Student: What are the two proteins, and how does the starting design sit?

The target, Galectin: MASRFVLVKADVHCSWSKAPPRYRVYVNDELFAERTWIWRDVYLEENLQITADVGDYVISFHLIKPHRAELRVENVRVDIGPGHIVNGSTLRITE

The starting binder, a nanobody: DVQLVESGGGLVQPGGSLRLSCAASGRDFSRYVTGWFRQAPGKAREFVVAIFEGTTAKDAVSLEGRFTISRDNAKNTVYLQINSLRPEDTAVYYCASVLVEDGYFGPGEDDFDYWGQGTLVTVSS

Folding the sequences together gives this model.
């Protein structure tokens, strides 16, 4: 099977009260990225550059040690490449 | 020091598109947040969008997805693609950057240290 390139975008919102939290992005339980929320008064558009074979891949976001922090992820979508999002969080890579 | 040079501005009709470029000089540019502000005549300079690593920082105020930022690290260049241009997009567009260190970063002018000279975008029929 040949790998395909897919650009996945997601809108990430974070609220926190003491220190900016860190969060992780997983693709089928493999750590894909880890970021520190360095921002005030904005949301992030994540740009996930994924290369994988045809198939289904669960994309998940996890706060690390969330002391009064909340992470909300919306609008997960494919911007480039042969795929689409099913059930809001699963990347289905097609031919 | 970082130097930023914008290009790509001009006169366009409503509904048109432009791509602005911001060429950066300096070392370790990947460690910088780089973004775009704009200033319409008689108005304050406002945040448009910024990019850092694999994420794009956007103001909570919607720009309807018409502005797309991208970065080419090999060329130390950041781009702003503006689609479906409207007369209210008429402004001088500024590239700005700041080194990411220990701190929190926001969409204000005071959060950015380095600025280009600006490039004028005029949208009129």
């Amino acid at each position: 099977m040949a790998s395909r390139f897919v650009l996945v975008k997601a809108d990430v919102h974070c609220s926190w009260s003491k220190a900016p939290p860190r969060y992780r992005v997983y693709v089928n339980d493999e750590l894909f990225a880890e970021r520190t929320w360095i921002w005030r008064d904005v949301y992030l558009e994540e740009n996930l550059q994924i290369t994988a074979d045809v198939g289904d891949y669960v994309i998940s976001f996890h706060l690390i040690k969330p002391h009064r922090a909340e992470l909300r992820v919306e609008n997960v979508r494919v911007d480039i490449g042969p795929g689409h999002i099913v059930n809001g969080s699963t990347l289905r890579i097609t031919e | 020091d970082v130097q930023l040079v914008e290009s790509g501005g001009g006169l366009v009709q409503p509904g048109g598109s432009l791509r602005l470029s911001c060429a950066a000089s300096g070392r370790d540019f990947s460690r910088y947040v780089t973004g775009w502000f704009r200033q319409a005549p008689g108005k304050a300079r406002e945040f448009v969008v910024a990019i850092f690593e694999g994420t794009t920082a956007k103001d909570a105020v919607s720009l309807e997805g018409r502005f797309t930022i991208s970065r080419d690290n090999a060329k130390n260049t950041v781009y702003l693609q503006i689609n479906s241009l409207r007369p209210e997009d008429t402004a001088v567009y500024y590239c700005a950057s700041v080194l990411v260190e220990d701190g929190y970063f926001g969409p204000g002018e005071d959060d950015f240290d380095y600025w280009g000279q600006g490039t004028l975008v005029t949208v009129s029929s």

Tutor: The starting design has no confidently placed pose. Every structure here is computed, and every change in binding is a prediction rather than a measurement. Mutations are always in the binder, numbered sequentially along the chain and not by an antibody scheme.

Student: I wonder whether D111N, in CDR3, makes it a weaker binder.

Tutor: Yes, it is predicted to be weaker, so we keep D111. The mutation removes a negative charge, but neither version has a reliable pose, so contacts cannot explain the loss.

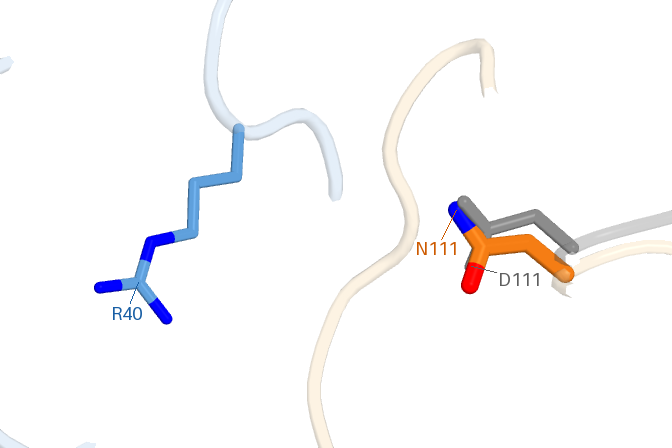
D111N near target R40, with the old side chain gray, the new one orange and target residues blue. Only one of the repeated predictions is pictured each time, with dashes for its possible hydrogen bonds; only those that persist from model to model count as bonds in the text.

Student: Any binding benefit from G54L with T56Y, in CDR2?

Tutor: None. The pair is a predicted liability and is dropped. Both add bulk, but with the pose still unsettled, neither can be singled out.

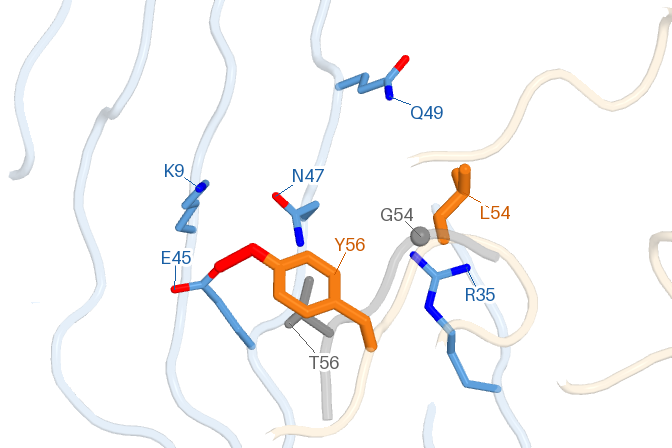
G54L and T56Y with target K9, R35, E45, N47 and Q49.

Student: Is G54S an improvement over the starting design?

Tutor: Yes, a predicted improvement, and it becomes the working design. A confident pose appears, with the backbone of S54 hydrogen-bonding to target N47. Serine is less flexible than glycine, so it may steady CDR2 while adding little bulk.

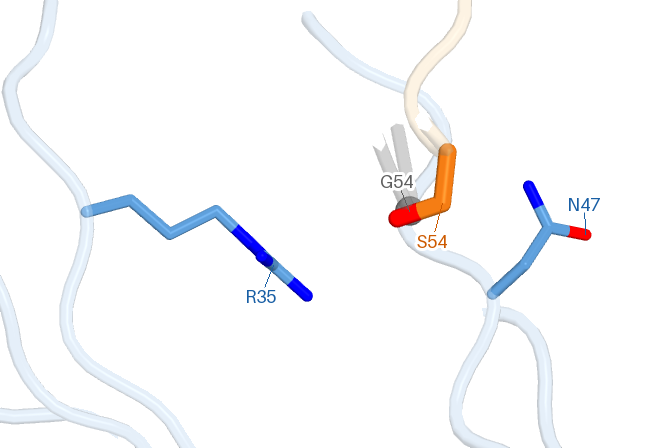
G54S with target R35 and N47.

Student: Does D59S, in CDR2, undermine the working design?

Tutor: Yes, in the prediction it does, so D59 stays. The aspartate only grazes target D41, V42 and Y43, yet with serine the pose becomes uncertain. Such light contacts don't explain that.

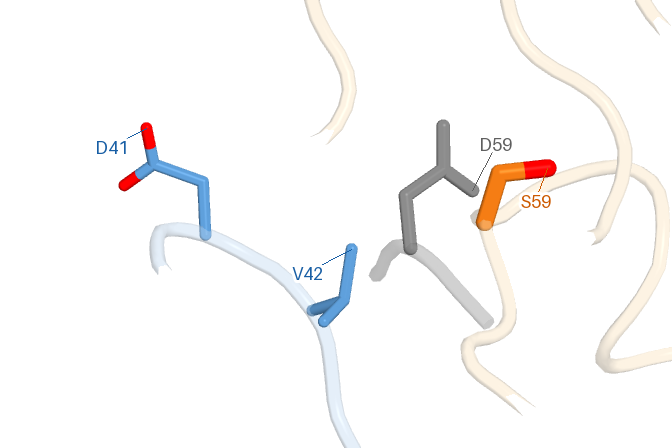
D59S, laid onto the earlier design's pose, with target D41 and V42.

Student: Say whether F52M with D111S hurts or helps.

Tutor: It hurts predicted binding badly, and both are discarded. In CDR2, F52 rests against target I38 and W39, while D111 forms a salt bridge with target R40. The mutant gives up an aromatic ring and a charge, and has no dependable pose. Either loss could matter, though the earlier D111N result also suggests the charge is useful.

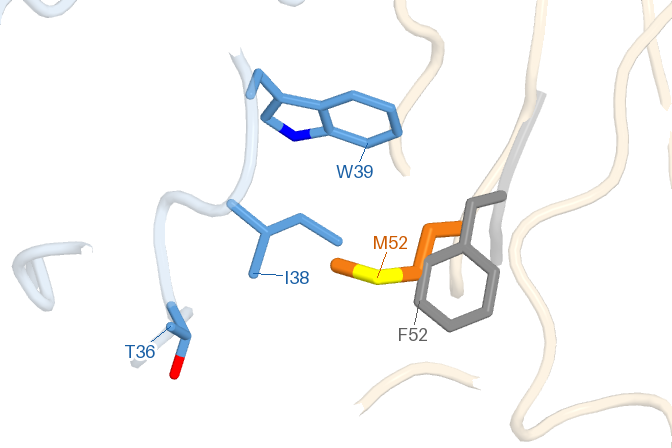
F52M with target T36, I38 and W39.

Student: Does T56V with Y104M help or hurt?

Tutor: It helps greatly in the prediction, and both join the working design. V56 keeps threonine's backbone hydrogen bond with target E45. In CDR3, Y104 lies against target W16, P20, I38 and R40, and methionine keeps the first three while trading R40 for W39. A flexible nonpolar chain may fit that patch better, and valine suits the extended backbone used in strand pairing, but the credit cannot be divided.

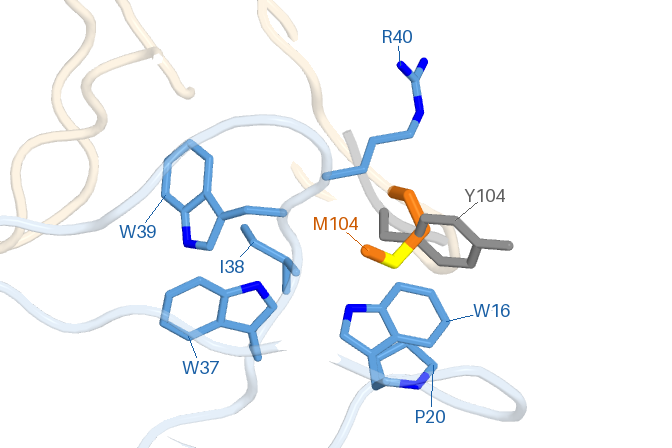
Y104M with target W16, P20, W37, I38, W39 and R40.

Student: Might D59N with M104I make it a weaker binder?

Tutor: Not weaker; it is predicted to be stronger, and both carry forward. N59 brushes the same residues as before, now without a negative charge beside target D41. I104 keeps target W16, P20 and W39 and exchanges I38 for R40. Less repulsion or a stiffer hydrophobic side chain could be responsible, although D59S suggests that removing the charge is not enough by itself.

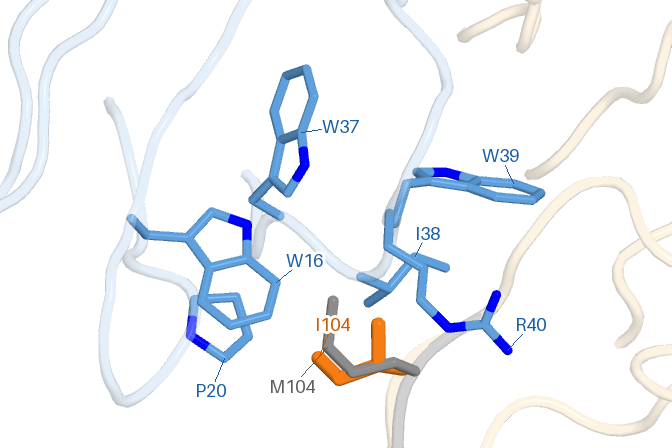
M104I with target W16, P20, W37, I38, W39 and R40.

Student: Any benefit from T55V, in CDR2?

Tutor: Yes, a predicted benefit, so it is kept. Both residues nestle against target R35, L44 and E46, and the mutant also shows binder F52 against target W39. Valine has threonine's shape with a methyl in place of the hydroxyl, which probably suits L44 and the carbon stretches of the two charged side chains.

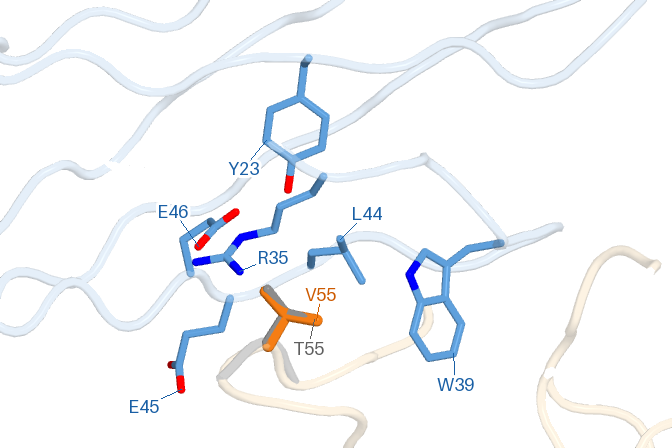
T55V with target Y23, R35, W39, L44, E45 and E46.

Student: Is V55Y with K58S an improvement over the working design?

Tutor: No, it is a large predicted step backward, and we leave it. The pose is no longer trustworthy. Tyrosine may be too big for the space V55 fills. Serine, meanwhile, cannot reproduce the packing of CDR2's K58 against target Y43 and E45, or its salt bridge with E45. This mutant cannot separate those effects.

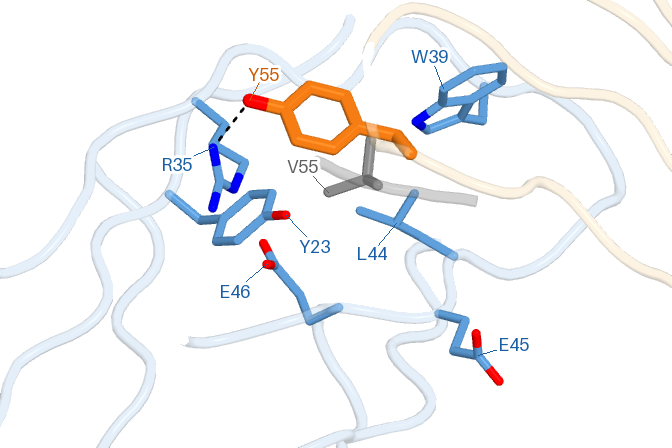
V55Y with target Y23, R35, W39, L44, E45 and E46.

Student: Does E53W with V56Y undermine what the working design does well?

Tutor: Yes, severely, by the prediction, so neither is kept. In CDR2, E53 just reaches target R35, whereas tryptophan finds no lasting partner. Y56 keeps the backbone bond with target E45 and adds packing against E45 and N47, but binder V55 loses target E46. The large rings may disturb how the loop lies, and added contacts need not mean a better fit.

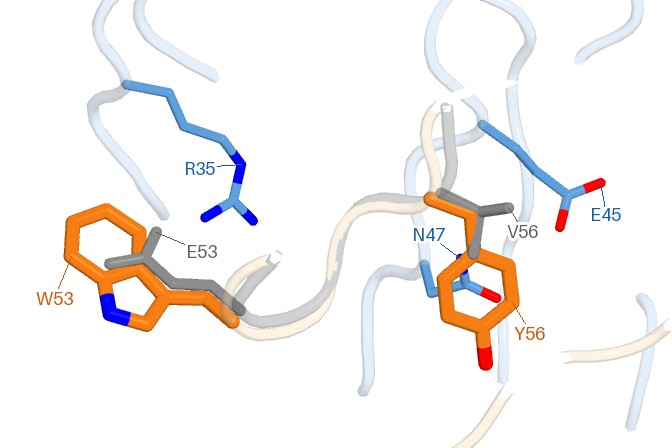
E53W and V56Y with target R35, E45 and N47.

Student: Tell me whether F52R with S54V hurts or helps.

Tutor: It hurts predicted binding, and the working design stands. R52 keeps target W39 but loses I38. By now S54 also hydrogen-bonds to target R35; valine, with no hydroxyl, retains only the backbone bond to N47. Binder V55 also loses target E46, and binder F105 loses target W39. Putting a charge on a hydrophobic patch and removing a hydrogen bond are both plausible costs.

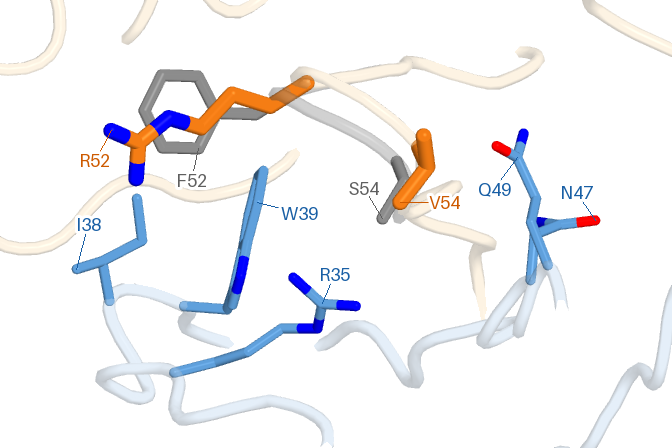
F52R and S54V with target R35, I38, W39, N47 and Q49.

Student: Do G103E and G106P together, in CDR3, help or hurt?

Tutor: They hurt heavily in the prediction and are set aside. The glycines only skim target I38 and R40, respectively. E103 makes a salt bridge with target R22 and P106 meets target W39 and L44, but the pose shifts. Binder F47 now touches target W39 and V42, and binder A60 makes a backbone bond with target D41. In exchange, binder V33 and F52 both lose target W39, and F52 loses I38. One or both glycines may permit a loop shape that the earlier pose needs.

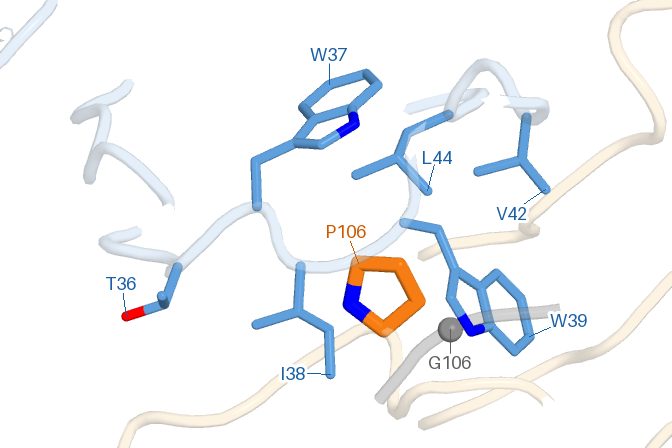
G106P, with the old binder laid onto the new pose, beside target T36, W37, I38, W39, V42 and L44.

Student: Could V33I with F105Y make it a weaker binder?

Tutor: Not weaker; stronger, in fact, as modelled, and both enter the working design. In CDR1, I33 touches target W39 as valine does, perhaps more snugly with its extra carbon. In CDR3, Y105 keeps the backbone bonds with target I38 and R40 and the packing against I38, but loses W39. The contacts alone don't reveal the source of the gain.

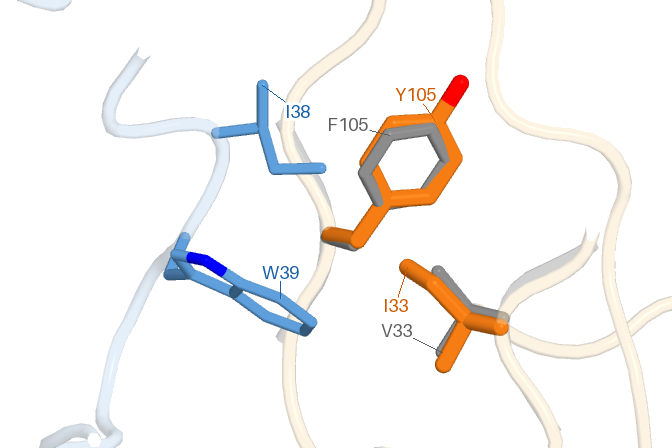
V33I and F105Y with target I38 and W39.

Student: Any binding benefit from A57P, in CDR2?

Tutor: No predicted benefit and no harm, so A57 stays. Alanine sits against target W39 and V42. Proline adds L44, and binder Y105 reaches target W39. There seems to be room for more, without any reward for filling it.

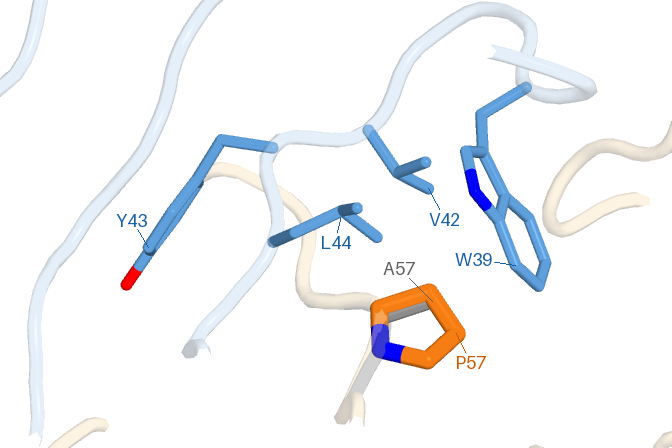
A57P with target W39, V42, Y43 and L44.

Student: Is K58I an improvement over the working design?

Tutor: No, it is predicted to be on par, and K58 remains. Isoleucine keeps the backbone bond and packing with target Y43. It gives up the salt bridge and packing with target E45, but also removes a positive charge near target R77. Those effects may cancel. It also suggests that losing the salt bridge is not enough to explain the V55Y and K58S result.

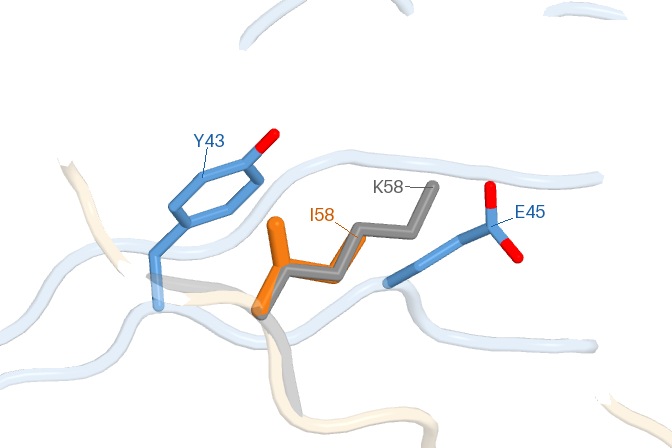
K58I with target Y43 and E45.

Student: Does Y105V undermine the working design?

Tutor: No, it keeps pace in the prediction, and we retain Y105. Valine loses the packing against target I38 but preserves both backbone bonds, to I38 and R40. Binder E53 also gains a salt bridge with target R35. That may compensate, or the backbone may simply matter more here than the ring.

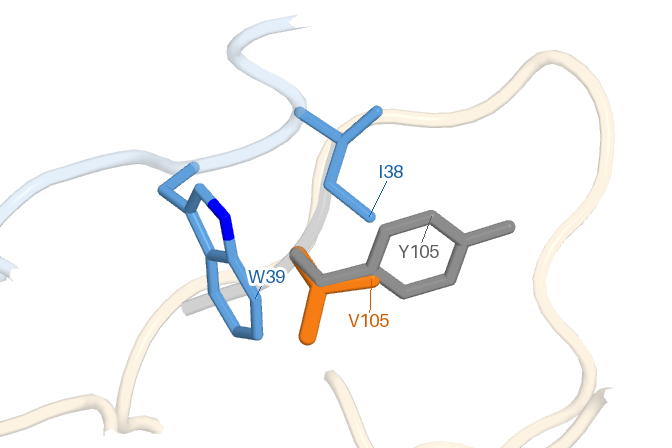
Y105V with target I38 and W39.

Student: Say whether A57L with Y105F hurts or helps.

Tutor: Neither, as predicted, so the working design is unchanged. L57 adds target L44, much as proline does. F105 keeps its backbone bonds and regains target W39, and the bridge between binder E53 and target R35 appears again. However, binder F52 and V100 both lose target I38, so the packing seems to be redistributed with no net gain.

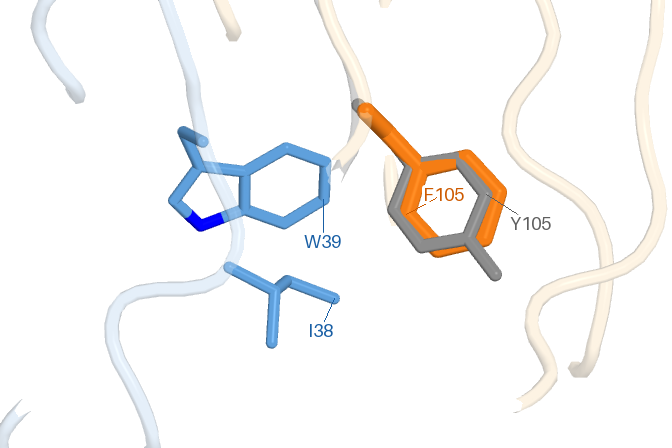
Y105F with target I38 and W39.

Student: Which design comes out best overall?

Tutor: The one carrying V33I, G54S, T55V, T56V, D59N, M104I (originally Y104) and F105Y. It has a confident modelled interface and is predicted to bind far better than the start.

Its sequence: DVQLVESGGGLVQPGGSLRLSCAASGRDFSRYITGWFRQAPGKAREFVVAIFESVVAKNAVSLEGRFTISRDNAKNTVYLQINSLRPEDTAVYYCASVLVEDGIYGPGEDDFDYWGQGTLVTVSS

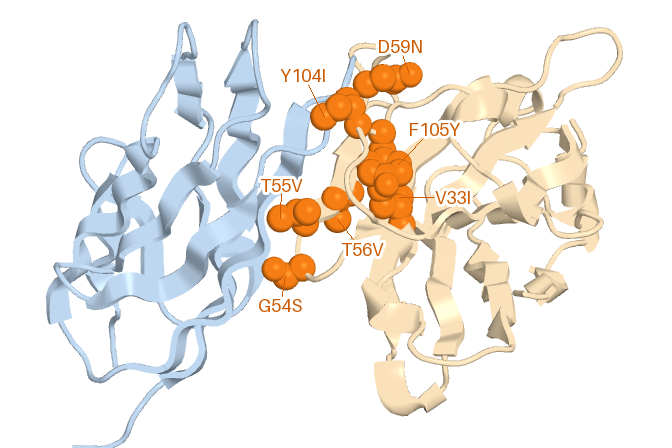
The whole final complex, with the target pale blue, the binder pale orange and side chains that differ from the start as orange spheres.

Student: So what does this target want from a binder?

Tutor: The predictions favor backbone pairing along a strand, together with hydrophobic cover of the neighboring loops. In CDR2, binder S54, V56 and K58 pair through their backbones with target N47, E45 and Y43. Small polar serine suits position 54, where it also bonds to target R35, and compact valine suits 55 and appears in the favored designs at 56.

Around target I38 and W39, the predictions favor nonpolar side chains: binder I33, F52, A57, V100 and I104, with I104 also reaching target W16 and P20. Binder Y105 holds target I38 and R40 through its backbone, P107 rests against target D41 and V42, and an acidic residue at 111 complements target R40. Binder positions 57, 58 and 105 tolerate the alternatives tried on the later designs.

The predictions disfavor bulky residues across binder positions 53 to 56, replacing F52, changing the glycines at 103 and 106, serine at 59 and removing the charge at 111. Most of those warnings come from paired mutations, so they are less certain for any single position.